Engineer: The target is the phosphohistidine phosphatase SixA from Endozoicomonadaceae.

Target sequence: MKLIIMRHGEASGSSASDFDRTLTATGRREVATTASKLVESIQIDRVIASPYLRARQTGQIVADEQGCSMTLLESLTPDGQPLTVIEQLPASGVVLLASHMPIVGQLSGLLCDGSTRGGPGFSTAHALILEMDFPAAGLASIVGWVTPH

Starting binder: MSLREFLEEVPREDLEEAVEALRELRREYKSSPESGISFIKLIKRRAEEAGDEERRYLHLAQYVVQRYMADLDEELSEEELDRAIDRAIEELER

Backbone model:
């Protein structure tokens, strides 16, 4: 199994609600660049996104470039619990998660090291590729980063 | 796909090996004073030393048992570990 953990692109600084903040023009370009690079190196079976609009927009750009489906996962929110997310993942395939800091860092740390502490920082539209037999704590290896720059 | 549906696709021999791996890991975790490392770190260390086939059984065991652990960042009491492993074995043998 491969799991690609991606932070949403740059989003607007002001909105009526945080849930409805949208990607900026820069954010859309960043995500499109990362998505294009992903298409060159990996075939993604499905995209799973946080319900927050900026993450949905990010996931949709990736899904469109890949020609794959996108679904939403309520636990992929900024305050979501990483173990809950892991338990809801498919057991196989190539899956991309479009989500937020701090949860993208916490998931990466949990999967690679068995701890939500000390995971890597994510800049907007950065994607980390992990490889694992099953989505289990401590069992993932880092393949590499795909970045918009 | 649910955990139950996934496990139905797994060969019975692999399920049996994952059960034995959990029994061995429980014995090692309980019997070693220096086992102050977490159960997850014990599995990870064992898997790093294992061949490909044993590593897969250890990974399957962790994939199942983690569902019965309340907090993966903390060391488990013997009672918490026994409960989690018993539930994981029941699911693997179901």
């Amino acid at each position: 199994m491969k799991l690609i953990i991606m932070r949403h692109g740059e989003a607007s600084g002001s909105s009526a609600s945080d849930f409805d903040r949208t990607l900026t023009a820069t954010g859309r370009r960043e995500v499109a660049t990362t998505a294009s690079k992903l298409v060159e190196s990996i075939q993604i079976d499905r995209v799973i996104a946080s319900p927050y609009l900026r993450a949905r927009q990010t996931g949709q750009i990736v899904a469109d470039e890949q020609g794959c489906s996108m679904t939403l996962l309520e636990s992929l929110t900024p305050d979501g619990q990483p173990l809950t997310v892991i338990e809801q993942l498919p057991a196989s395939g190539v899956v991309l998660l479009a989500s937020h800091m701090p949860i993208v860092g916490q998931l990466s740390g949990l999967l690679c090291d068995g701890s939500t502490r000390g995971g890597p920082g994510f800049s907007t539209a950065h994607a980390l590729i992990l490889e694992m037999d099953f989505p289990a704590a401590g069992l993932a290896s880092i393949v590499g980063w795909v970045t918009p720059h | 796909m649910s955990l139950r549906e996934f496990l139905e696709e797994v060969p019975r021999e692999d399920l049996e090996e994952a059960v034995e791996a959990l029994r061995e890991l429980r014995r090692e975790y309980k019997s070693s004073p220096e086992s102050g490392i977490s159960f997850i770190k014990l599995i990870k260390r064992r898997a790093e030393e294992a061949g490909d086939e044993e590593r897969r059984y250890l990974h399957l065991a962790q994939y199942v048992v983690q569902r019965y652990m309340a907090d993966l960042d903390e060391e488990l009491s013997e009672e918490e570990l026994d409960r989690a492993i018993d539930r994981a074995i029941e699911e693997l043998e179901r």

Analyst: Every structure and effect described here comes from a computed prediction, with nothing measured.

Engineer: How does the binder's double mutation I40F and K44Y rate for binding?

Analyst: Very harmful, the prediction says. In the binder's third helix, I40 rests against target A137, and K44 hydrogen-bonds to the backbone of target C112. The mutant cannot be placed reliably on the target. Two aromatic rings may be too bulky here, but their effects can't be separated.

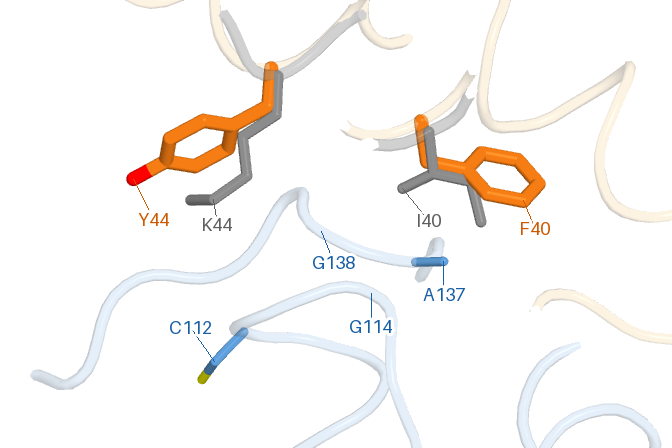
Binder mutations I40F and K44Y near target C112, G114 and A137, with old side chains in gray, new ones in orange and target residues in blue. Each close-up shows one of several predicted models, with close polar atoms joined by dashes; the discussion ignores those that don't recur across predictions.

Engineer: Is binding better after Y63Q, or not?

Analyst: No, it's predicted to be far worse. Y63, in the binder's fourth helix, lies against target F134 and P135, and with glutamine no convincing complex emerges. That nonpolar patch probably needs the broad face of a ring, which a flexible amide lacks.

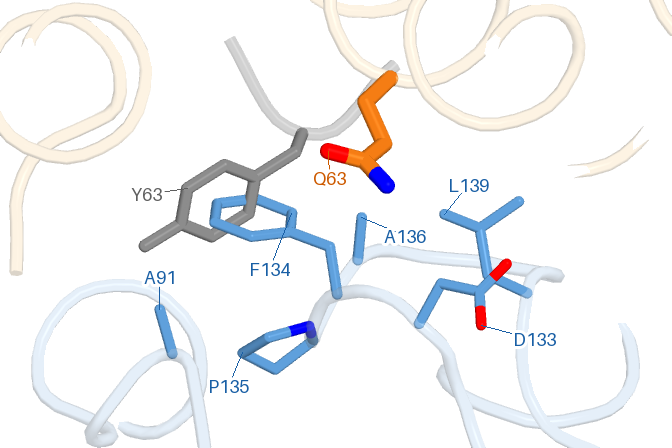
Binder mutation Y63Q beside target F134, P135 and A136.

Engineer: Does H59Y weaken or strengthen the binder's grip?

Analyst: It greatly weakens the modelled grip. Binder H59 hydrogen-bonds to target D133 while fitting against D133, F134 and L139. The mutant's position is uncertain. Tyrosine can also donate a hydrogen bond, but its longer reach may not suit this spot.

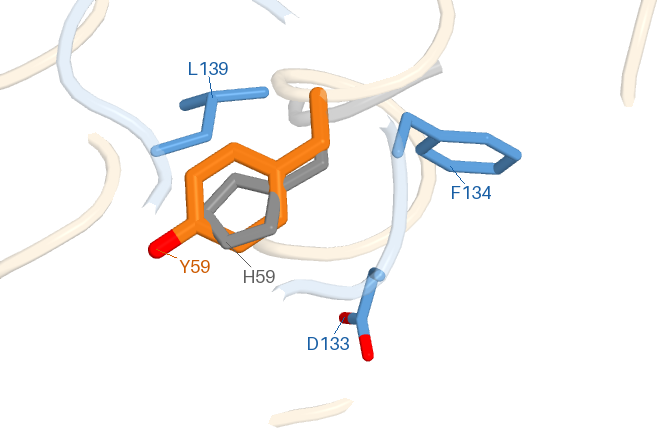
Binder mutation H59Y among target D133, F134 and L139.

Engineer: Is Q66L a gain-of-affinity mutation?

Analyst: No, predicted affinity falls sharply. Binder Q66 touches target A136 and hydrogen-bonds to the backbone of P135 and A137. Leucine's side chain can make neither bond, which may be why the mutant has no dependable docking arrangement.

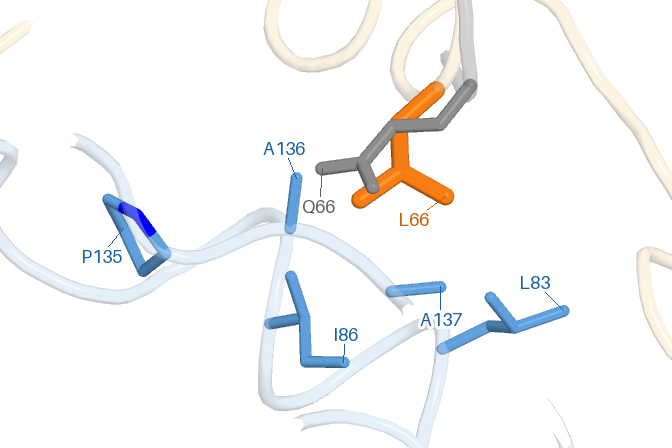
Binder mutation Q66L near target P135, A136 and A137.

Engineer: Claim: the mutant with L60I and Q66F binds better than the baseline. Agree or disagree?

Analyst: Disagree; it's expected to bind worse. Binder position 60 still touches target F134. F66 gives up the backbone hydrogen bonds but lies against target L83, I86 and A136, while binder Q62 gains a bond to the A137 backbone. The added nonpolar contact may partly offset the lost bonds, though neither mutation is tested alone.

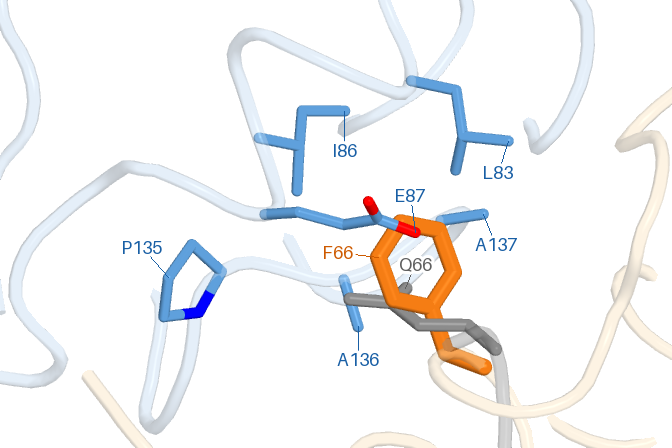
Binder mutation Q66F near target L83, I86 and A136.

Engineer: How would you rate K44E?

Analyst: Most likely very harmful, going by the prediction. Binder K44 donates a hydrogen bond to the backbone of target C112, and the mutant finds no trustworthy placement. Glutamate cannot donate that bond, and its negative charge would probably sit poorly beside a backbone carbonyl.

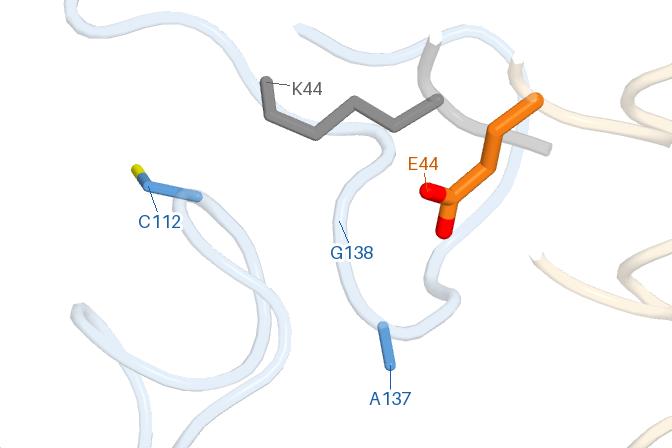
Binder mutation K44E near target C112, A137 and G138.

Engineer: Is binding better after A70R?

Analyst: Better, yes, as predicted, so A70R joins the baseline. Neither residue at this binder loop position keeps a steady contact with the target. Elsewhere, binder R56 gains a salt bridge to target D133, and binder L72 leaves target L110. The benefit may be indirect, but the contacts don't show how it arises.

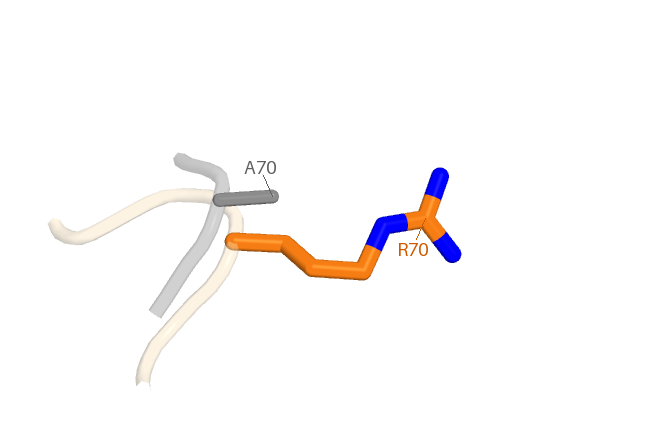
Binder mutation A70R, with no target residue close enough to be drawn.

Engineer: Does Q62L tighten or loosen the hold on the target?

Analyst: It loosens the predicted hold a great deal. In this baseline, binder Q62 hydrogen-bonds to the backbone of target A137 and leans on L139. Leucine retains only the L139 contact, which suggests that the hydrogen bond is the valuable part.

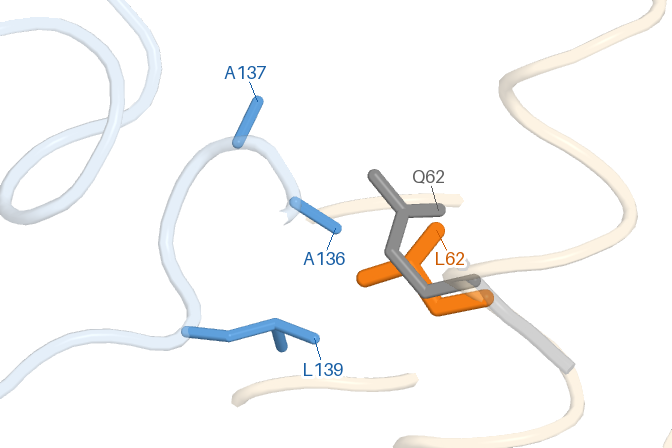
Binder mutation Q62L beside target A136, A137 and L139.

Engineer: Does Q62N bring a gain in affinity?

Analyst: No, computed affinity drops steeply. Asparagine also touches target L139 without bonding to A137. Binder Q66 picks up contact with A137 but loses its bond to the target's P135 backbone. The amide is still there at position 62, but with one carbon fewer it apparently cannot reach.

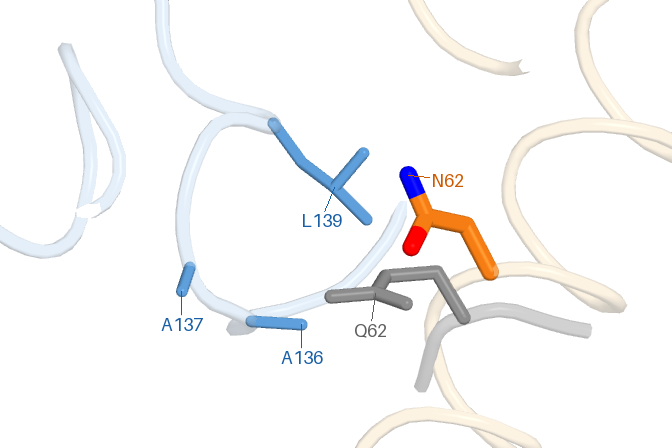
Binder mutation Q62N beside target A136, A137 and L139.

Engineer: Suppose I claim that Q62N with L72M beats the baseline. Do you agree?

Analyst: I disagree; modelled binding is worse. The changes around binder positions 62 and 66 repeat, and M72 touches target L83 and A137 just as leucine does. The drop is smaller than with Q62N alone, so methionine seems to soften it, for reasons the contacts don't reveal.

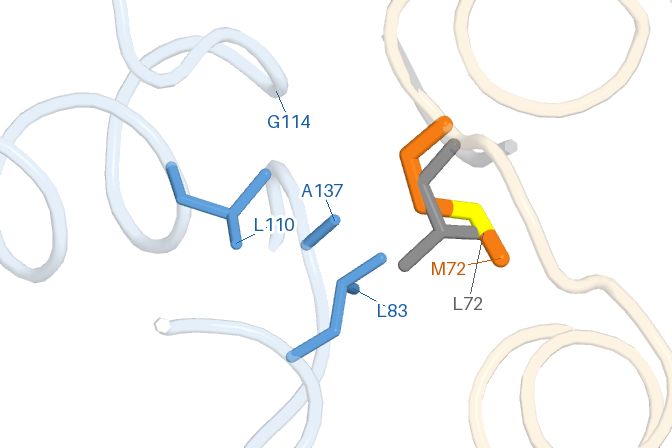
Binder mutation L72M near target L83, L110 and A137.

Engineer: Rate Y63Q together with L72I.

Analyst: Severely harmful to predicted binding. In the baseline, binder Y63 covers target F134, P135 and A136, and binder L72 meets L83 and A137. The mutant has no well-defined bound position. Y63Q is already very damaging in the starting design and could account for this, leaving the effect of L72I unknown.

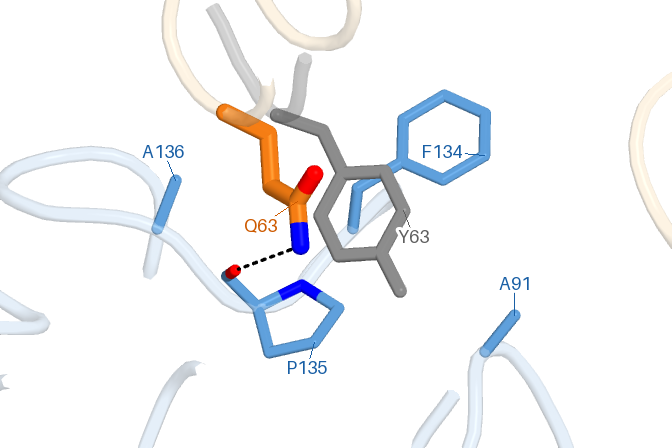
Binder mutation Y63Q near target A91, F134, P135 and A136.

Engineer: Does binding improve with R67Y, or not?

Analyst: It doesn't; it's computed to be worse. Both side chains at binder position 67 rest against target E87. Tyrosine preserves the contact but removes a positive charge beside an acidic residue, a plausible cost.

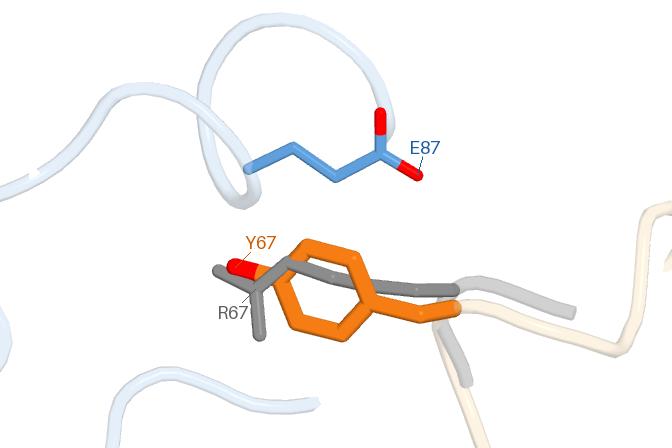
Binder mutation R67Y beside target E87.

Engineer: Do I40L and R67K together strengthen or weaken the grip?

Analyst: They weaken it in the prediction. Binder L40 keeps the contacts with target G114 and A137, but K67 only grazes E87. Binder Q66 also loses its bond to target P135, and binder D73 its contact with S115. Charge alone may not be enough at position 67, although I40L could share the blame.

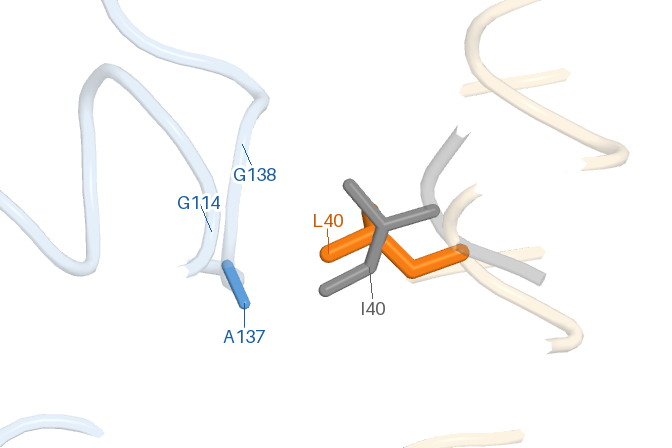
Binder mutation I40L near target G114, A137 and G138.

Engineer: Does L72Q raise affinity?

Analyst: No, expected affinity is much lower. Binder L72 sits against target L83 and A137, whereas glutamine hardly reaches L83. Binder Q66 again loses its P135 bond, and D73 its S115 contact. A polar amide probably suits these nonpolar neighbours poorly and may unsettle the binder's loop.

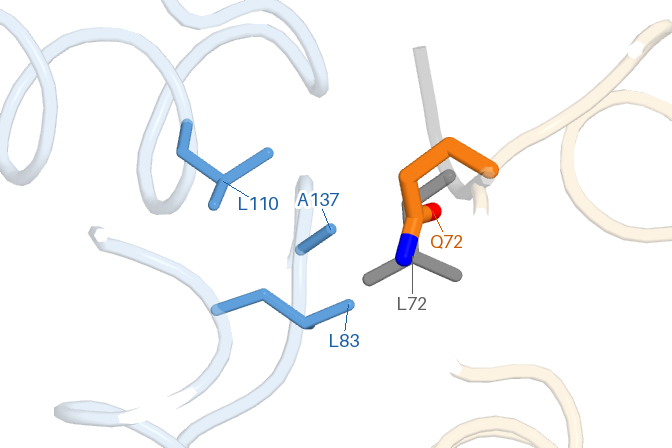
Binder mutation L72Q near target L83, L110 and A137.

Engineer: Claim: I40V with R56I makes a better binder than the baseline. Agree?

Analyst: Disagree; they're predicted to be about equal, and the baseline stays. Binder V40 keeps target A137 but loses G114. I56 touches target D133, without arginine's salt bridge or its contact with F134. The bridge therefore looks dispensable, unless the two mutations offset each other.

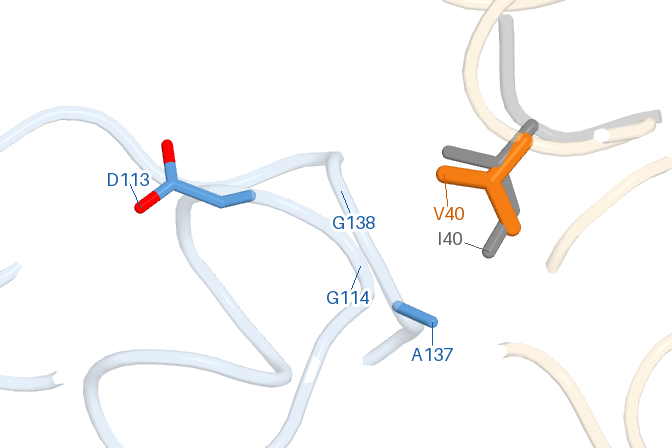
Binder mutation I40V near target D113, G114 and A137.

Engineer: What's your rating for D73T?

Analyst: Most likely neutral for computed binding, so it isn't kept. Binder D73 touches target S115 and hydrogen-bonds to both the side chain and backbone of T116. Threonine merely brushes L110, G114 and S115. Those bonds seem to add little, perhaps because water satisfies the same groups about as well.

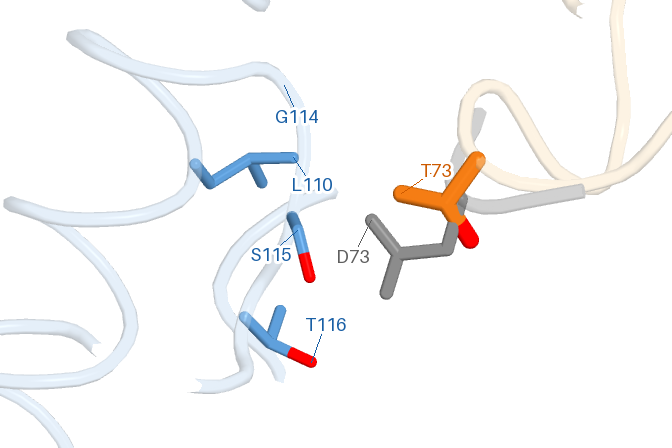
Binder mutation D73T near target G114, S115 and T116.

Engineer: Is binding better after F6V and M69Q?

Analyst: Yes, predicted binding is better, and both join A70R in the baseline. In the binder's first helix, V6 keeps target A91 but loses F134. Loop position 69 has no lasting target contact before or after. Binder M1 gains a backbone-to-backbone hydrogen bond with target Q88, and binder R70 now touches L83 and hydrogen-bonds to T84.

Meanwhile, binder H59 leaves target F134, binder L72 leaves L83, and Q66 loses its P135 bond. The interface seems to settle differently, and neither mutation can take the credit alone.

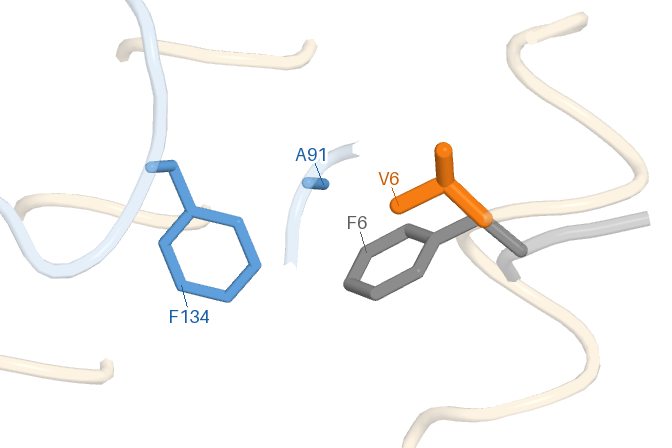
Binder mutation F6V near target A91 and F134.

Engineer: On this baseline, does L72M weaken or strengthen the grip?

Analyst: It weakens the modelled grip. Binder L72 now has no steady target partner, and methionine reaches target L83. Binder I40 gains contact with G114, while K44 and D73 bond to the backbones of target C112 and T116, respectively. But binder M1 loses its bond to Q88, and R70 loses L83 and T84. Methionine may compete with R70 for L83, a conflict it wouldn't face in the earlier pairing with Q62N.

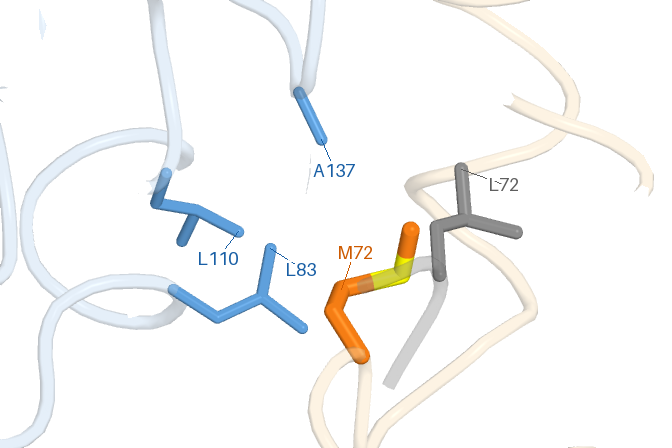
Binder mutation L72M near target L83, L110 and A137, with the old binder laid onto the new pose.

Engineer: Which design comes out best overall?

Analyst: The one carrying F6V, M69Q and A70R. It's predicted to bind far better than the starting design, with a confidently modelled interface.

Final binder: MSLREVLEEVPREDLEEAVEALRELRREYKSSPESGISFIKLIKRRAEEAGDEERRYLHLAQYVVQRYQRDLDEELSEEELDRAIDRAIEELER

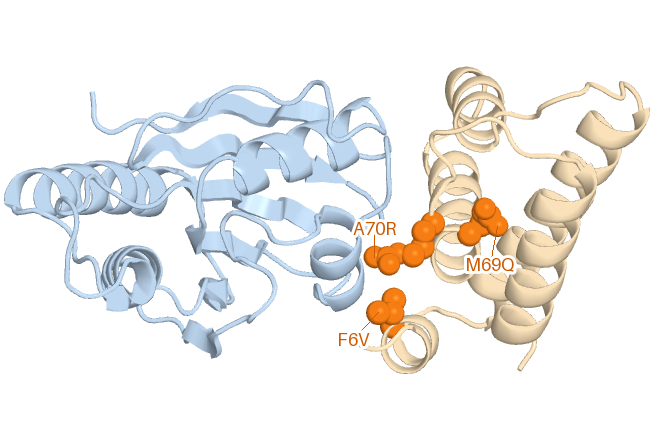
The whole final complex, with the target in pale blue, the binder in pale orange and the side chains from F6V, M69Q and A70R as orange spheres.

Engineer: What does this target want from a binder?

Analyst: The predictions favor a helix laid along target D133 to L139, combining nonpolar contact with hydrogen bonds to the target's backbone. On the binder, that means histidine at 59 to bond with D133, leucine at 60 against F134, and a tyrosine ring at 63 over F134, P135 and A136. Glutamines at 62 and 66 have the length and polarity to bond with the A137 backbone.

Nearby, they favor arginine at binder positions 67 and 70. In the final complex, R67 bonds to the backbone of target E87, while R70 touches L83, bonds to T84 and forms a salt bridge with E87. Binder M1 adds a backbone bond to target Q88, and V6 and Q69 are supported only as a pair. Binder positions 56 and 73 look more tolerant.

The predictions argue against removing or shortening the glutamines at 62 and 66, losing the ring at 63, or putting tyrosine at 59 or 67. Glutamate at 44 and glutamine at 72 fare badly on earlier baselines, and methionine at 72 hurts the final one. An added contact may not be worth having if it displaces a more useful one.